Researcher: How does an antibody grip a surface that mixes acidic side chains, exposed loop backbone and small hydrophobic patches? That is the problem at this site on a bacterial blue (type 1) copper domain-containing protein.

Target sequence: MTEKASIEIKNFAFVPKTLTVKKGTAITFTNQDPVGHTATADDGSFDTGLIAAGESESVTFDKAGIYTYHCAPHPYMKATIVVE

Starting antibody Fv: VH: QVQLQQSGADLVRPGASVKLSCTASGFNLINFHVHWVKQRPEQGLEWIGRIKPSNENTKYAPKFQDKATLTADTSSNTAYLQLSSLTSEDTAVYYCGRLQYHGSWGQGTTLTVSS VL: DIVMTQSQKLMSTSVGDRVSITCKASQIDSFYVAWYQQKPGQSPKPLIYLVTKRATGVPDRFTGSGSGTDFTLTINNVQSDDLADYFCLQAFSKRLTFGAGTKLELK

Co-folded model of the target and the binder:
Amino acid sequence: MTEKASIEIKNFAFVPKTLTVKKGTAITFTNQDPVGHTATADDGSFDTGLIAAGESESVTFDKAGIYTYHCAPHPYMKATIVVE
Amino acid sequence: QVQLQQSGADLVRPGASVKLSCTASGFNLINFHVHWVKQRPEQGLEWIGRIKPSNENTKYAPKFQDKATLTADTSSNTAYLQLSSLTSEDTAVYYCGRLQYHGSWGQGTTLTVSS
Amino acid sequence: DIVMTQSQKLMSTSVGDRVSITCKASQIDSFYVAWYQQKPGQSPKPLIYLVTKRATGVPDRFTGSGSGTDFTLTINNVQSDDLADYFCLQAFSKRLTFGAGTKLELK
Repeated sequence: MTEKASIEIKNFAFVPKTLTVKKGTAITFTNQDPVGHTATADDGSFDTGLIAAGESESVTFDKAGIYTYHCAPHPYMKATIVVE
Repeated sequence: QVQLQQSGADLVRPGASVKLSCTASGFNLINFHVHWVKQRPEQGLEWIGRIKPSNENTKYAPKFQDKATLTADTSSNTAYLQLSSLTSEDTAVYYCGRLQYHGSWGQGTTLTVSS
Repeated sequence: DIVMTQSQKLMSTSVGDRVSITCKASQIDSFYVAWYQQKPGQSPKPLIYLVTKRATGVPDRFTGSGSGTDFTLTINNVQSDDLADYFCLQAFSKRLTFGAGTKLELK
């Protein structure tokens, strides 16, 4: 069974700012802001692309590790996913 | 290193269909959107559409809605562009790419449609 | 759809010159403007993203600027290796639109 988790994008922030999941988890990013955002890995390992207002995009994490990421147009928006 | 390897050049007759491939190495295709672009020498670059390989969600430019079909196979890390009812207007170089932040493009596939 | 207009189709220049290639968007929204270089027989290569940020390995003589609807790629101290087509790109609405390109050639 595939584990699932959620991250909300609201008020120019990722919520929660740090999320711990198991290997194989699919994480859904849901944009609740009126402007577009991305979830873009700092190491280049994933990029949701532009998530329009009210839309969602998912990323699957198959490898254990610590993944820092940001919003590309708003790089001060930073967060972390820990994969165990 | 991030790389997109496209299938080789193809020569096809009008009315046929063709399926072009784009295989990723150095990253998992499932974690990115894949875009396809058509380039003719005097027409510039035209966006065909994009696919989200994880669920095969697609979006097409209106011009290509009835011409192109995008699919992906995450187990082989490969995206596909199928073009149907080929005419001489489909003669072009076709690129696949991650065209967003830090975009990467494949080397291109030349398609020639000849009567 | 957002239209990206490159009014200069062809520019001739000399080694050492400064050139500016312009791109105008049909609507205001500028944070996803990028610039790509394409040499004959090759795929496009990223130069600039997010209006002003140089892609990895791009020399600092390539600079991007702009705001609102008006965007510019500037090449300082043009080299013979800069012979190429230059394209702007916009991704405002999950669709991509490209400028028609500007061909840079040496005299």

Modeller: None of these binders has been made or assayed; structures and outcomes alike are computed. H: and L: mark the binder's heavy and light chains, each numbered sequentially, and target residues have no prefix. The parent sequence is the best design so far.

Researcher: Does H:N31G+H:K52E+H:Y101R+L:Y32T improve binding? H:N31 touches F46 and V59 and hydrogen-bonds to D47 and T60, H:K52 pairs with E57, H:Y101 meets T40 and A72, and L:Y32 meets L50 and P73.

Modeller: No, a large regression is predicted. The pose is uncertain, though placing glutamate near E57 plausibly contributes by replacing attraction with repulsion.

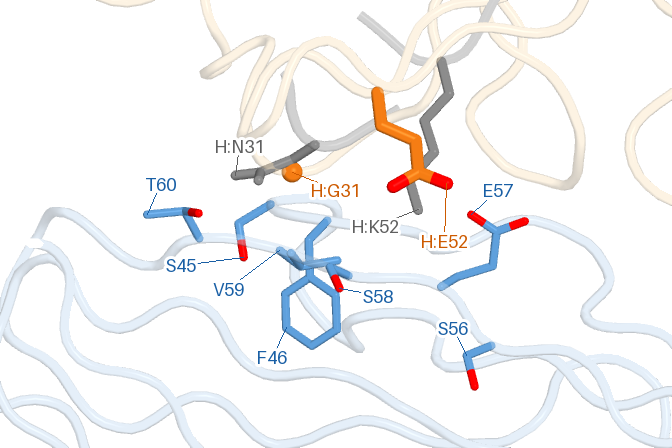
H:N31G and H:K52E near F46, E57 and V59, with old side chains gray, new ones orange and target residues blue. Only one of the repeated predictions is pictured each time, with dashes for its possible hydrogen bonds; a bond that most other predictions lack is treated as absent in the text.

Researcher: Tell me if H:R98N+H:Y101H+L:Y32P+L:K94E compromises binding. It replaces the same tyrosines, plus H:R98, which grazes G44, and L:K94, which pairs with E55 and E57.

Modeller: Yes, predicted binding is compromised. No reliable pose emerges, so the charge reversal beside two glutamates is only a suspect.

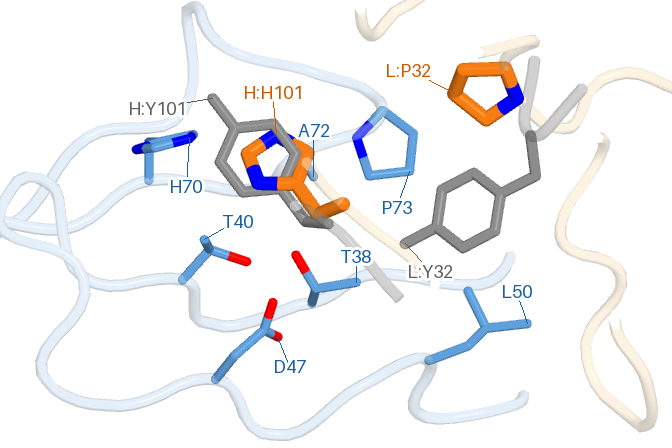
H:Y101H and L:Y32P near T40, L50, A72 and P73.

Researcher: Does H:N31I+H:H33S+H:K52R+H:Y101D damage the interface? H:H33 hydrogen-bonds to E57, and the others make the contacts already described.

Modeller: Yes, modelled binding suffers badly. Without a dependable pose, contacts cannot tell us which mutation is responsible.

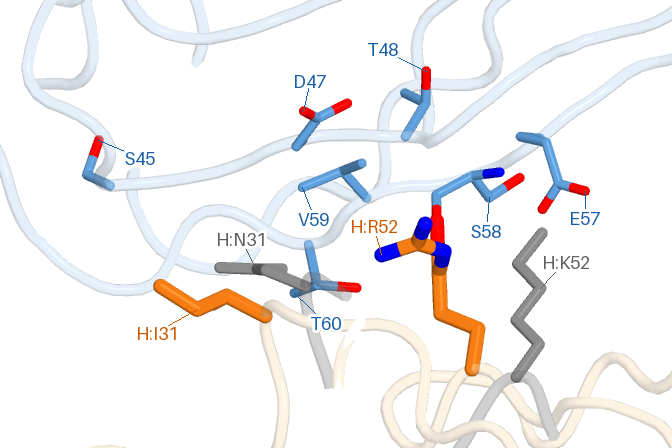
H:N31I and H:K52R near D47, E57, V59 and T60.

Researcher: Would L:Y32E alone, replacing the ring against L50 and P73, bind better or worse than the parent sequence?

Modeller: Neither; predicted binding is about the same, and tyrosine stays. Glutamate makes no lasting contact, suggesting that the ring contributes little here.

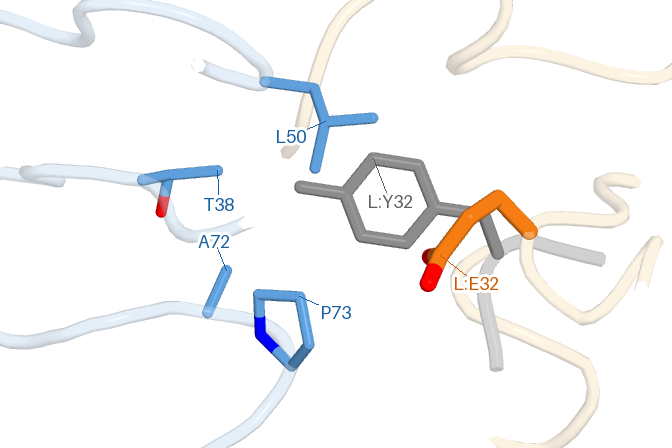
L:Y32E near T38, L50, A72 and P73.

Researcher: Is H:K52T+L:F31Y+L:Y32G+L:L50G an improvement? H:K52 pairs with E57, L:Y32 meets L50 and P73, L:L50 touches A72, and L:F31 has no regular partner.

Modeller: No, it is a predicted regression, with no trustworthy pose. Losing a salt bridge and two contacting side chains may be too much together.

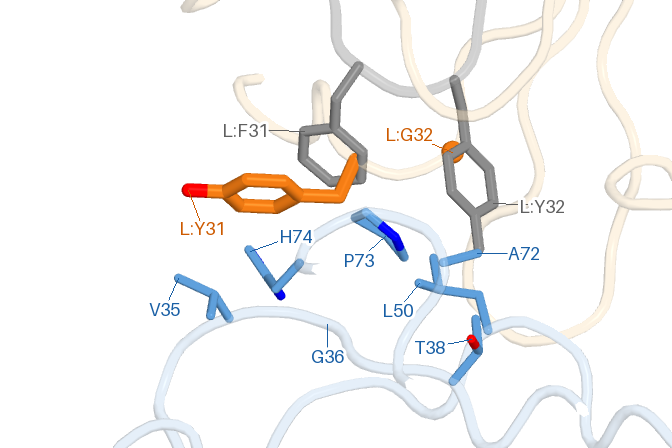
L:F31Y and L:Y32G near T38, L50 and P73.

Researcher: Tell me if H:L99Y+H:Q100Y+H:H102G+L:Y32W compromises binding. H:Q100 rests against G49 and L:Y32 against L50 and P73; the other two lack stable contacts.

Modeller: It doesn't; predicted binding strengthens, and this becomes the parent sequence. H:Y100 lies against T40 and G44 and hydrogen-bonds to the backbone of A41, D42 and G44. L:W32 adds T38, H:Y99 grazes D47, H:G102 stays out of contact, and L:K94 gains a bond to the L50 backbone. Tyrosine's ring and hydroxyl seem suited to the loop around G44, but no single mutation can take the credit.

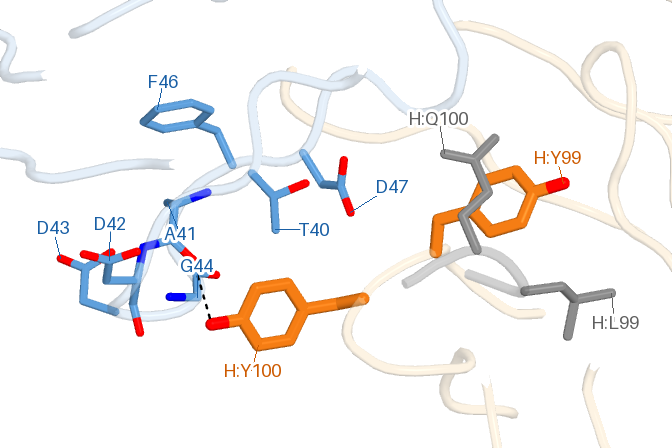
H:Q100Y and H:L99Y near T40, A41, G44 and D47, with the old binder overlaid on the new pose.

Researcher: L:K53 just brushes A72. Does L:K53N damage the interface?

Modeller: No, binding is expected to hold, though the mutation is not kept. Asparagine loses that apparently dispensable contact.

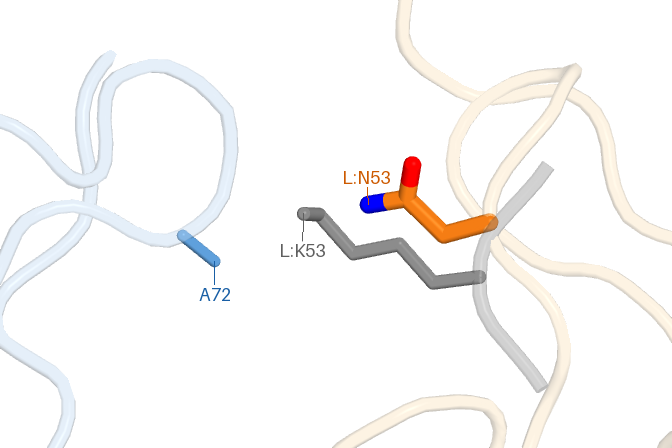
L:K53N near A72.

Researcher: L:F31 now rests on P73. Would L:F31K bind better or worse?

Modeller: About the same in the prediction, so phenylalanine stays. Lysine only skims P73, suggesting that close packing here is optional.

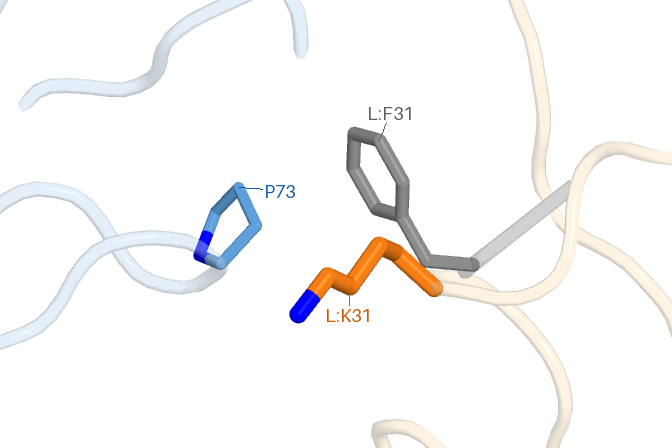
L:F31K near P73.

Researcher: L:F92 sits against the target's L50. Does L:F92L improve binding?

Modeller: Yes, an improvement is predicted, and it carries forward. Leucine touches L50 only lightly, but H:Y99 and L:S93 now meet G49, and L:S93 bonds to the L50 backbone. L:K94 loses its own bond there and its packing against E57. The smaller side chain may let its neighbours settle closer.

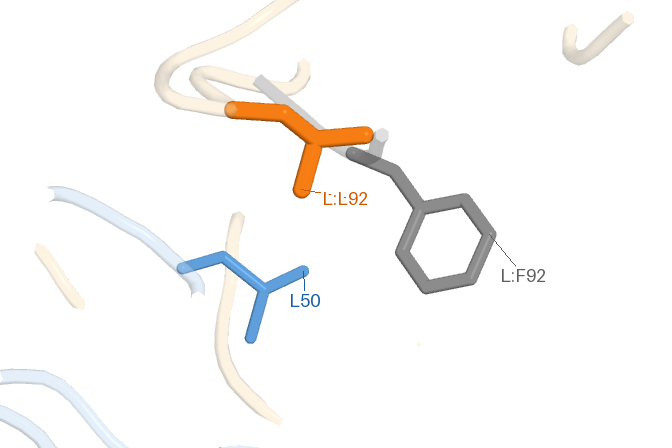
L:F92L near L50, with the old binder overlaid on the new pose.

Researcher: H:H33 now lightly touches T48 and E57. Tell me if H:H33R compromises binding.

Modeller: Yes, computed binding weakens. Arginine bonds to the T48 and L50 backbone, touches G49 and pairs with E57, yet H:Y99 and L:S93 lose G49, and H:Y101 loses H70. Accommodating it may cost more than its bonds return.

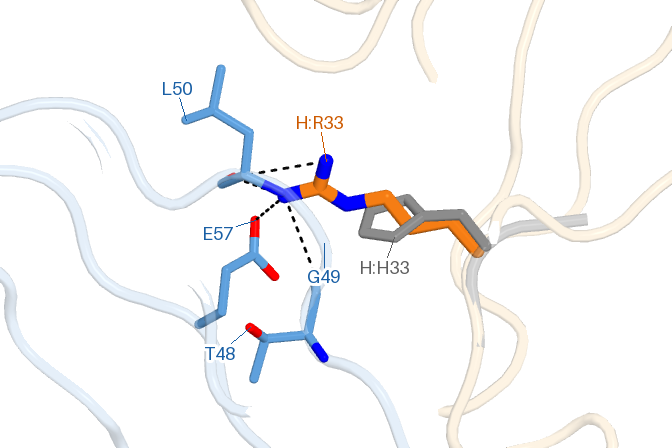
H:H33R near T48, G49, L50 and E57.

Researcher: H:S54 has no consistent target contact. Does H:S54L damage the interface?

Modeller: No, it is predicted to benefit binding, and it joins the parent sequence. Leucine lies along S58, V59 and T60, while H:I30 also reaches T60. Covering this strand with a nonpolar side chain probably extends the buried surface.

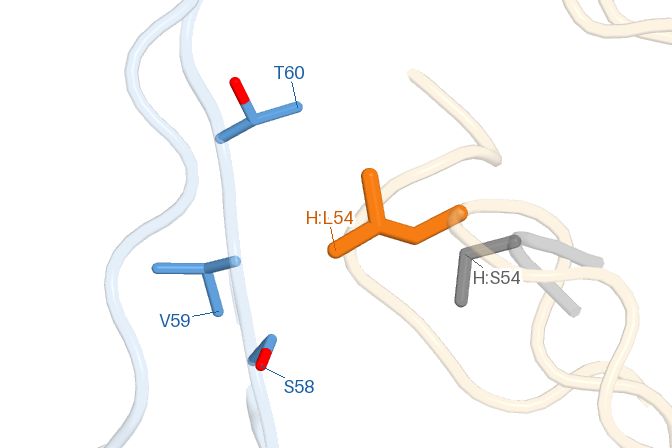
H:S54L near S58, V59 and T60.

Researcher: In this parent sequence, H:H33 hydrogen-bonds to the T48 backbone. Would H:H33R bind better or worse here?

Modeller: Worse, the prediction says. Arginine makes the same contacts as before, while H:K52 gains packing against E57 but loses its bond to the S58 backbone. Different neighbours lose out each time, consistent with arginine being too bulky here.

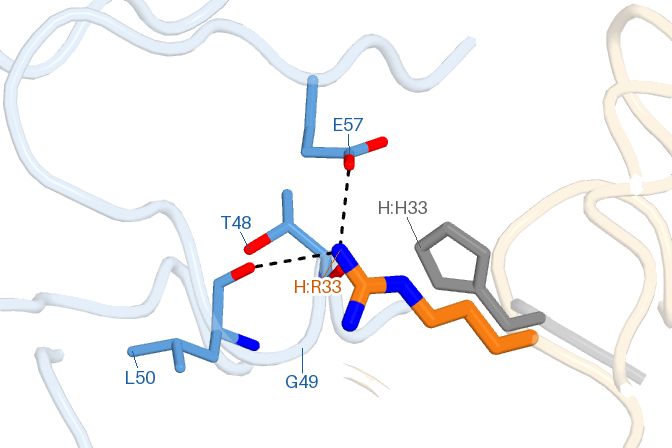
H:H33R beside T48, G49, L50 and E57.

Researcher: Is H:N31Y+H:F32Y+L:L50F+L:S93T an improvement? H:N31 retains its starting contacts, H:F32 covers S45, F46 and D47, L:L50 meets A72 and P73, and L:S93 engages G49 and L50.

Modeller: No, predicted binding falls sharply. All four side chains grow, so crowding is plausible, but the pose is too uncertain to show it.

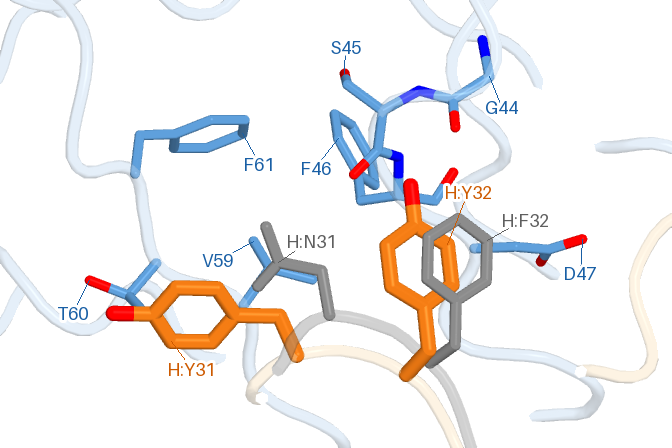
H:N31Y and H:F32Y near S45, F46, D47 and V59, with the variant overlaid on the earlier pose.

Researcher: L:K94 forms a salt bridge with E55. Tell me if L:K94T compromises binding.

Modeller: No, modelled binding is intact, though lysine stays. Threonine has no stable contact, and H:L54 loses V59. The bridge may be worth little because water competes for both charges.

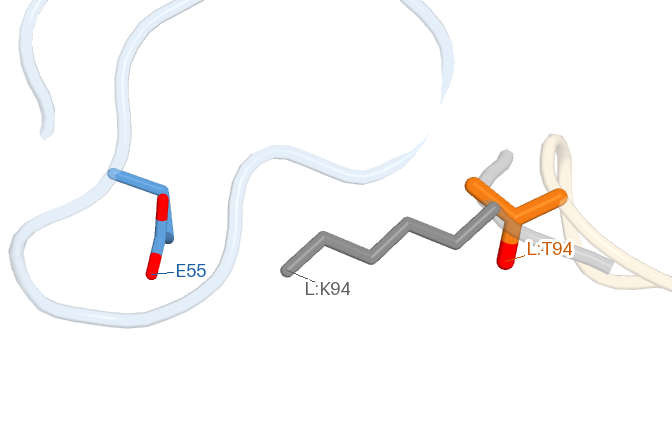
L:K94T near E55.

Researcher: H:Y100 contacts T40, G44 and D47 and bonds to the A41 and G44 backbone. Does H:Y100K damage the interface?

Modeller: Yes, binding is predicted to suffer greatly. Lysine keeps only the contact with G44. Despite the nearby aspartates, positive charge seems a poor substitute for the ring and its hydrogen bonds.

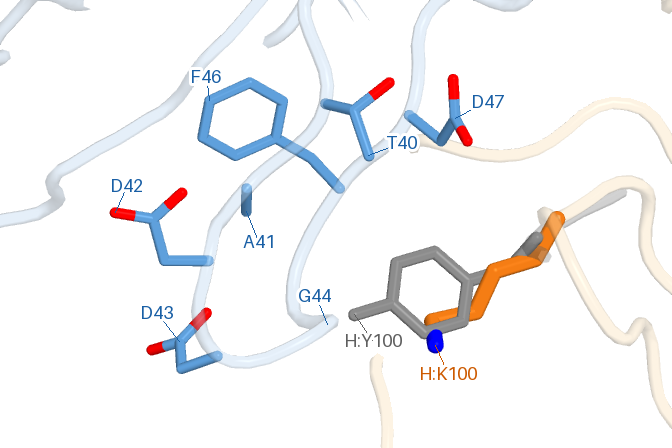
H:Y100K near T40, A41, G44 and D47.

Researcher: L:S93 touches G49 and bonds to the L50 backbone. Would L:S93R bind better or worse?

Modeller: Worse than the parent sequence, by prediction. Arginine merely grazes L50, probably because it cannot tuck against the backbone as serine does.

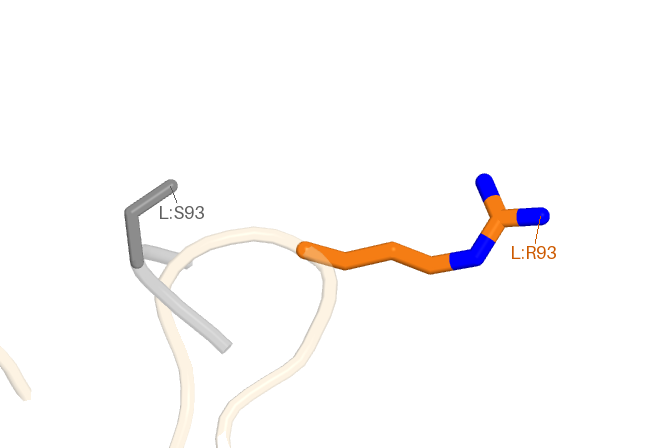
L:S93R, with the old binder overlaid on the new pose and no target residue close enough to draw.

Researcher: Does H:N28H+H:Y100T+L:W32V+L:S93W improve binding? H:N28 brushes D62, L:W32 covers T38, L50 and P73, and the other two sit as just described.

Modeller: No, a regression is predicted. H:H28 and L:V32 lack stable contacts, H:T100 touches and hydrogen-bonds to D47, L:W93 meets A52, and H:R98 loses its bond to the G44 backbone. Lost backbone bonds may contribute, although the mutations' effects cannot be separated.

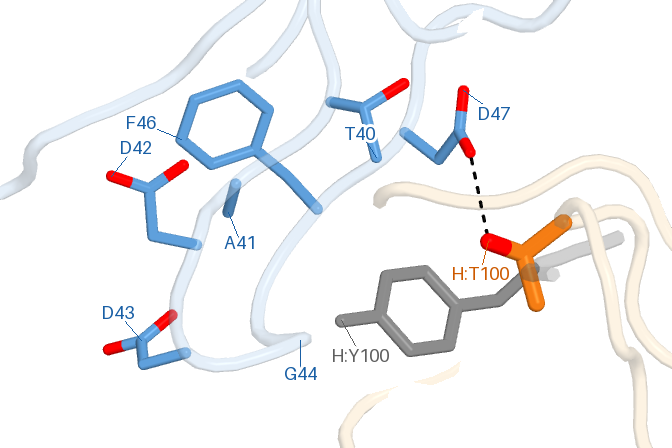
H:Y100T near T40, A41, G44 and D47.

Researcher: H:F32 spans S45, F46 and D47. Does H:F32I damage the interface?

Modeller: Yes, computed binding suffers severely. Isoleucine retains only F46. H:Y100 loses G44 and both backbone bonds, touching A72 instead, while H:Y101 reaches G44 and L:K94 bonds to the L50 backbone. The flat phenylalanine ring may both cover the loop and help position H:Y100.

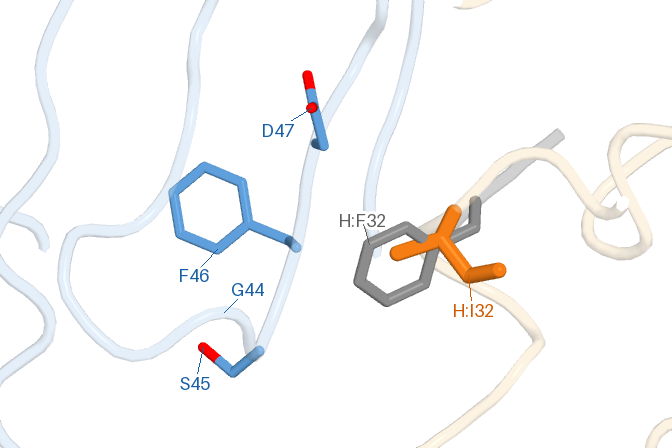
H:F32I near G44, S45, F46 and D47.

Researcher: Which design comes out best overall?

Modeller: The one carrying H:S54L+H:L99Y+H:Q100Y+H:H102G+L:Y32W+L:F92L. It is predicted to bind far better than the start, with moderate confidence in the modelled interface.

Final sequence: VH: QVQLQQSGADLVRPGASVKLSCTASGFNLINFHVHWVKQRPEQGLEWIGRIKPLNENTKYAPKFQDKATLTADTSSNTAYLQLSSLTSEDTAVYYCGRYYYGGSWGQGTTLTVSS VL: DIVMTQSQKLMSTSVGDRVSITCKASQIDSFWVAWYQQKPGQSPKPLIYLVTKRATGVPDRFTGSGSGTDFTLTINNVQSDDLADYFCLQALSKRLTFGAGTKLELK

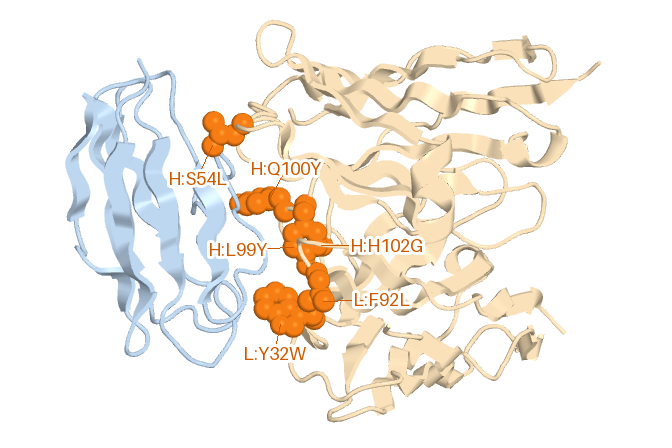
The final complex, with the target pale blue, the binder pale orange and side chains that differ from the start as orange spheres.

Researcher: What does this target want from a binder?

Modeller: The predictions favor aromatic rings and hydrogen bonds to backbone along the loop from T40 to L50. Phenylalanine at H:32 and tyrosine at H:100 have the clearest support. They also favor small, polar serine at L:93, leucine over phenylalanine at L:92, and leucine at H:54 against the S58 to T60 strand. H:N31 links that strand to the loop, though no variant isolates its contribution.

L:31, L:53 and L:94 each tolerate a substitution, as does L:32 in the starting design. The predictions argue against removing the key rings or placing long, positive side chains at H:33, H:100 or L:93, however inviting the acidic surface looks.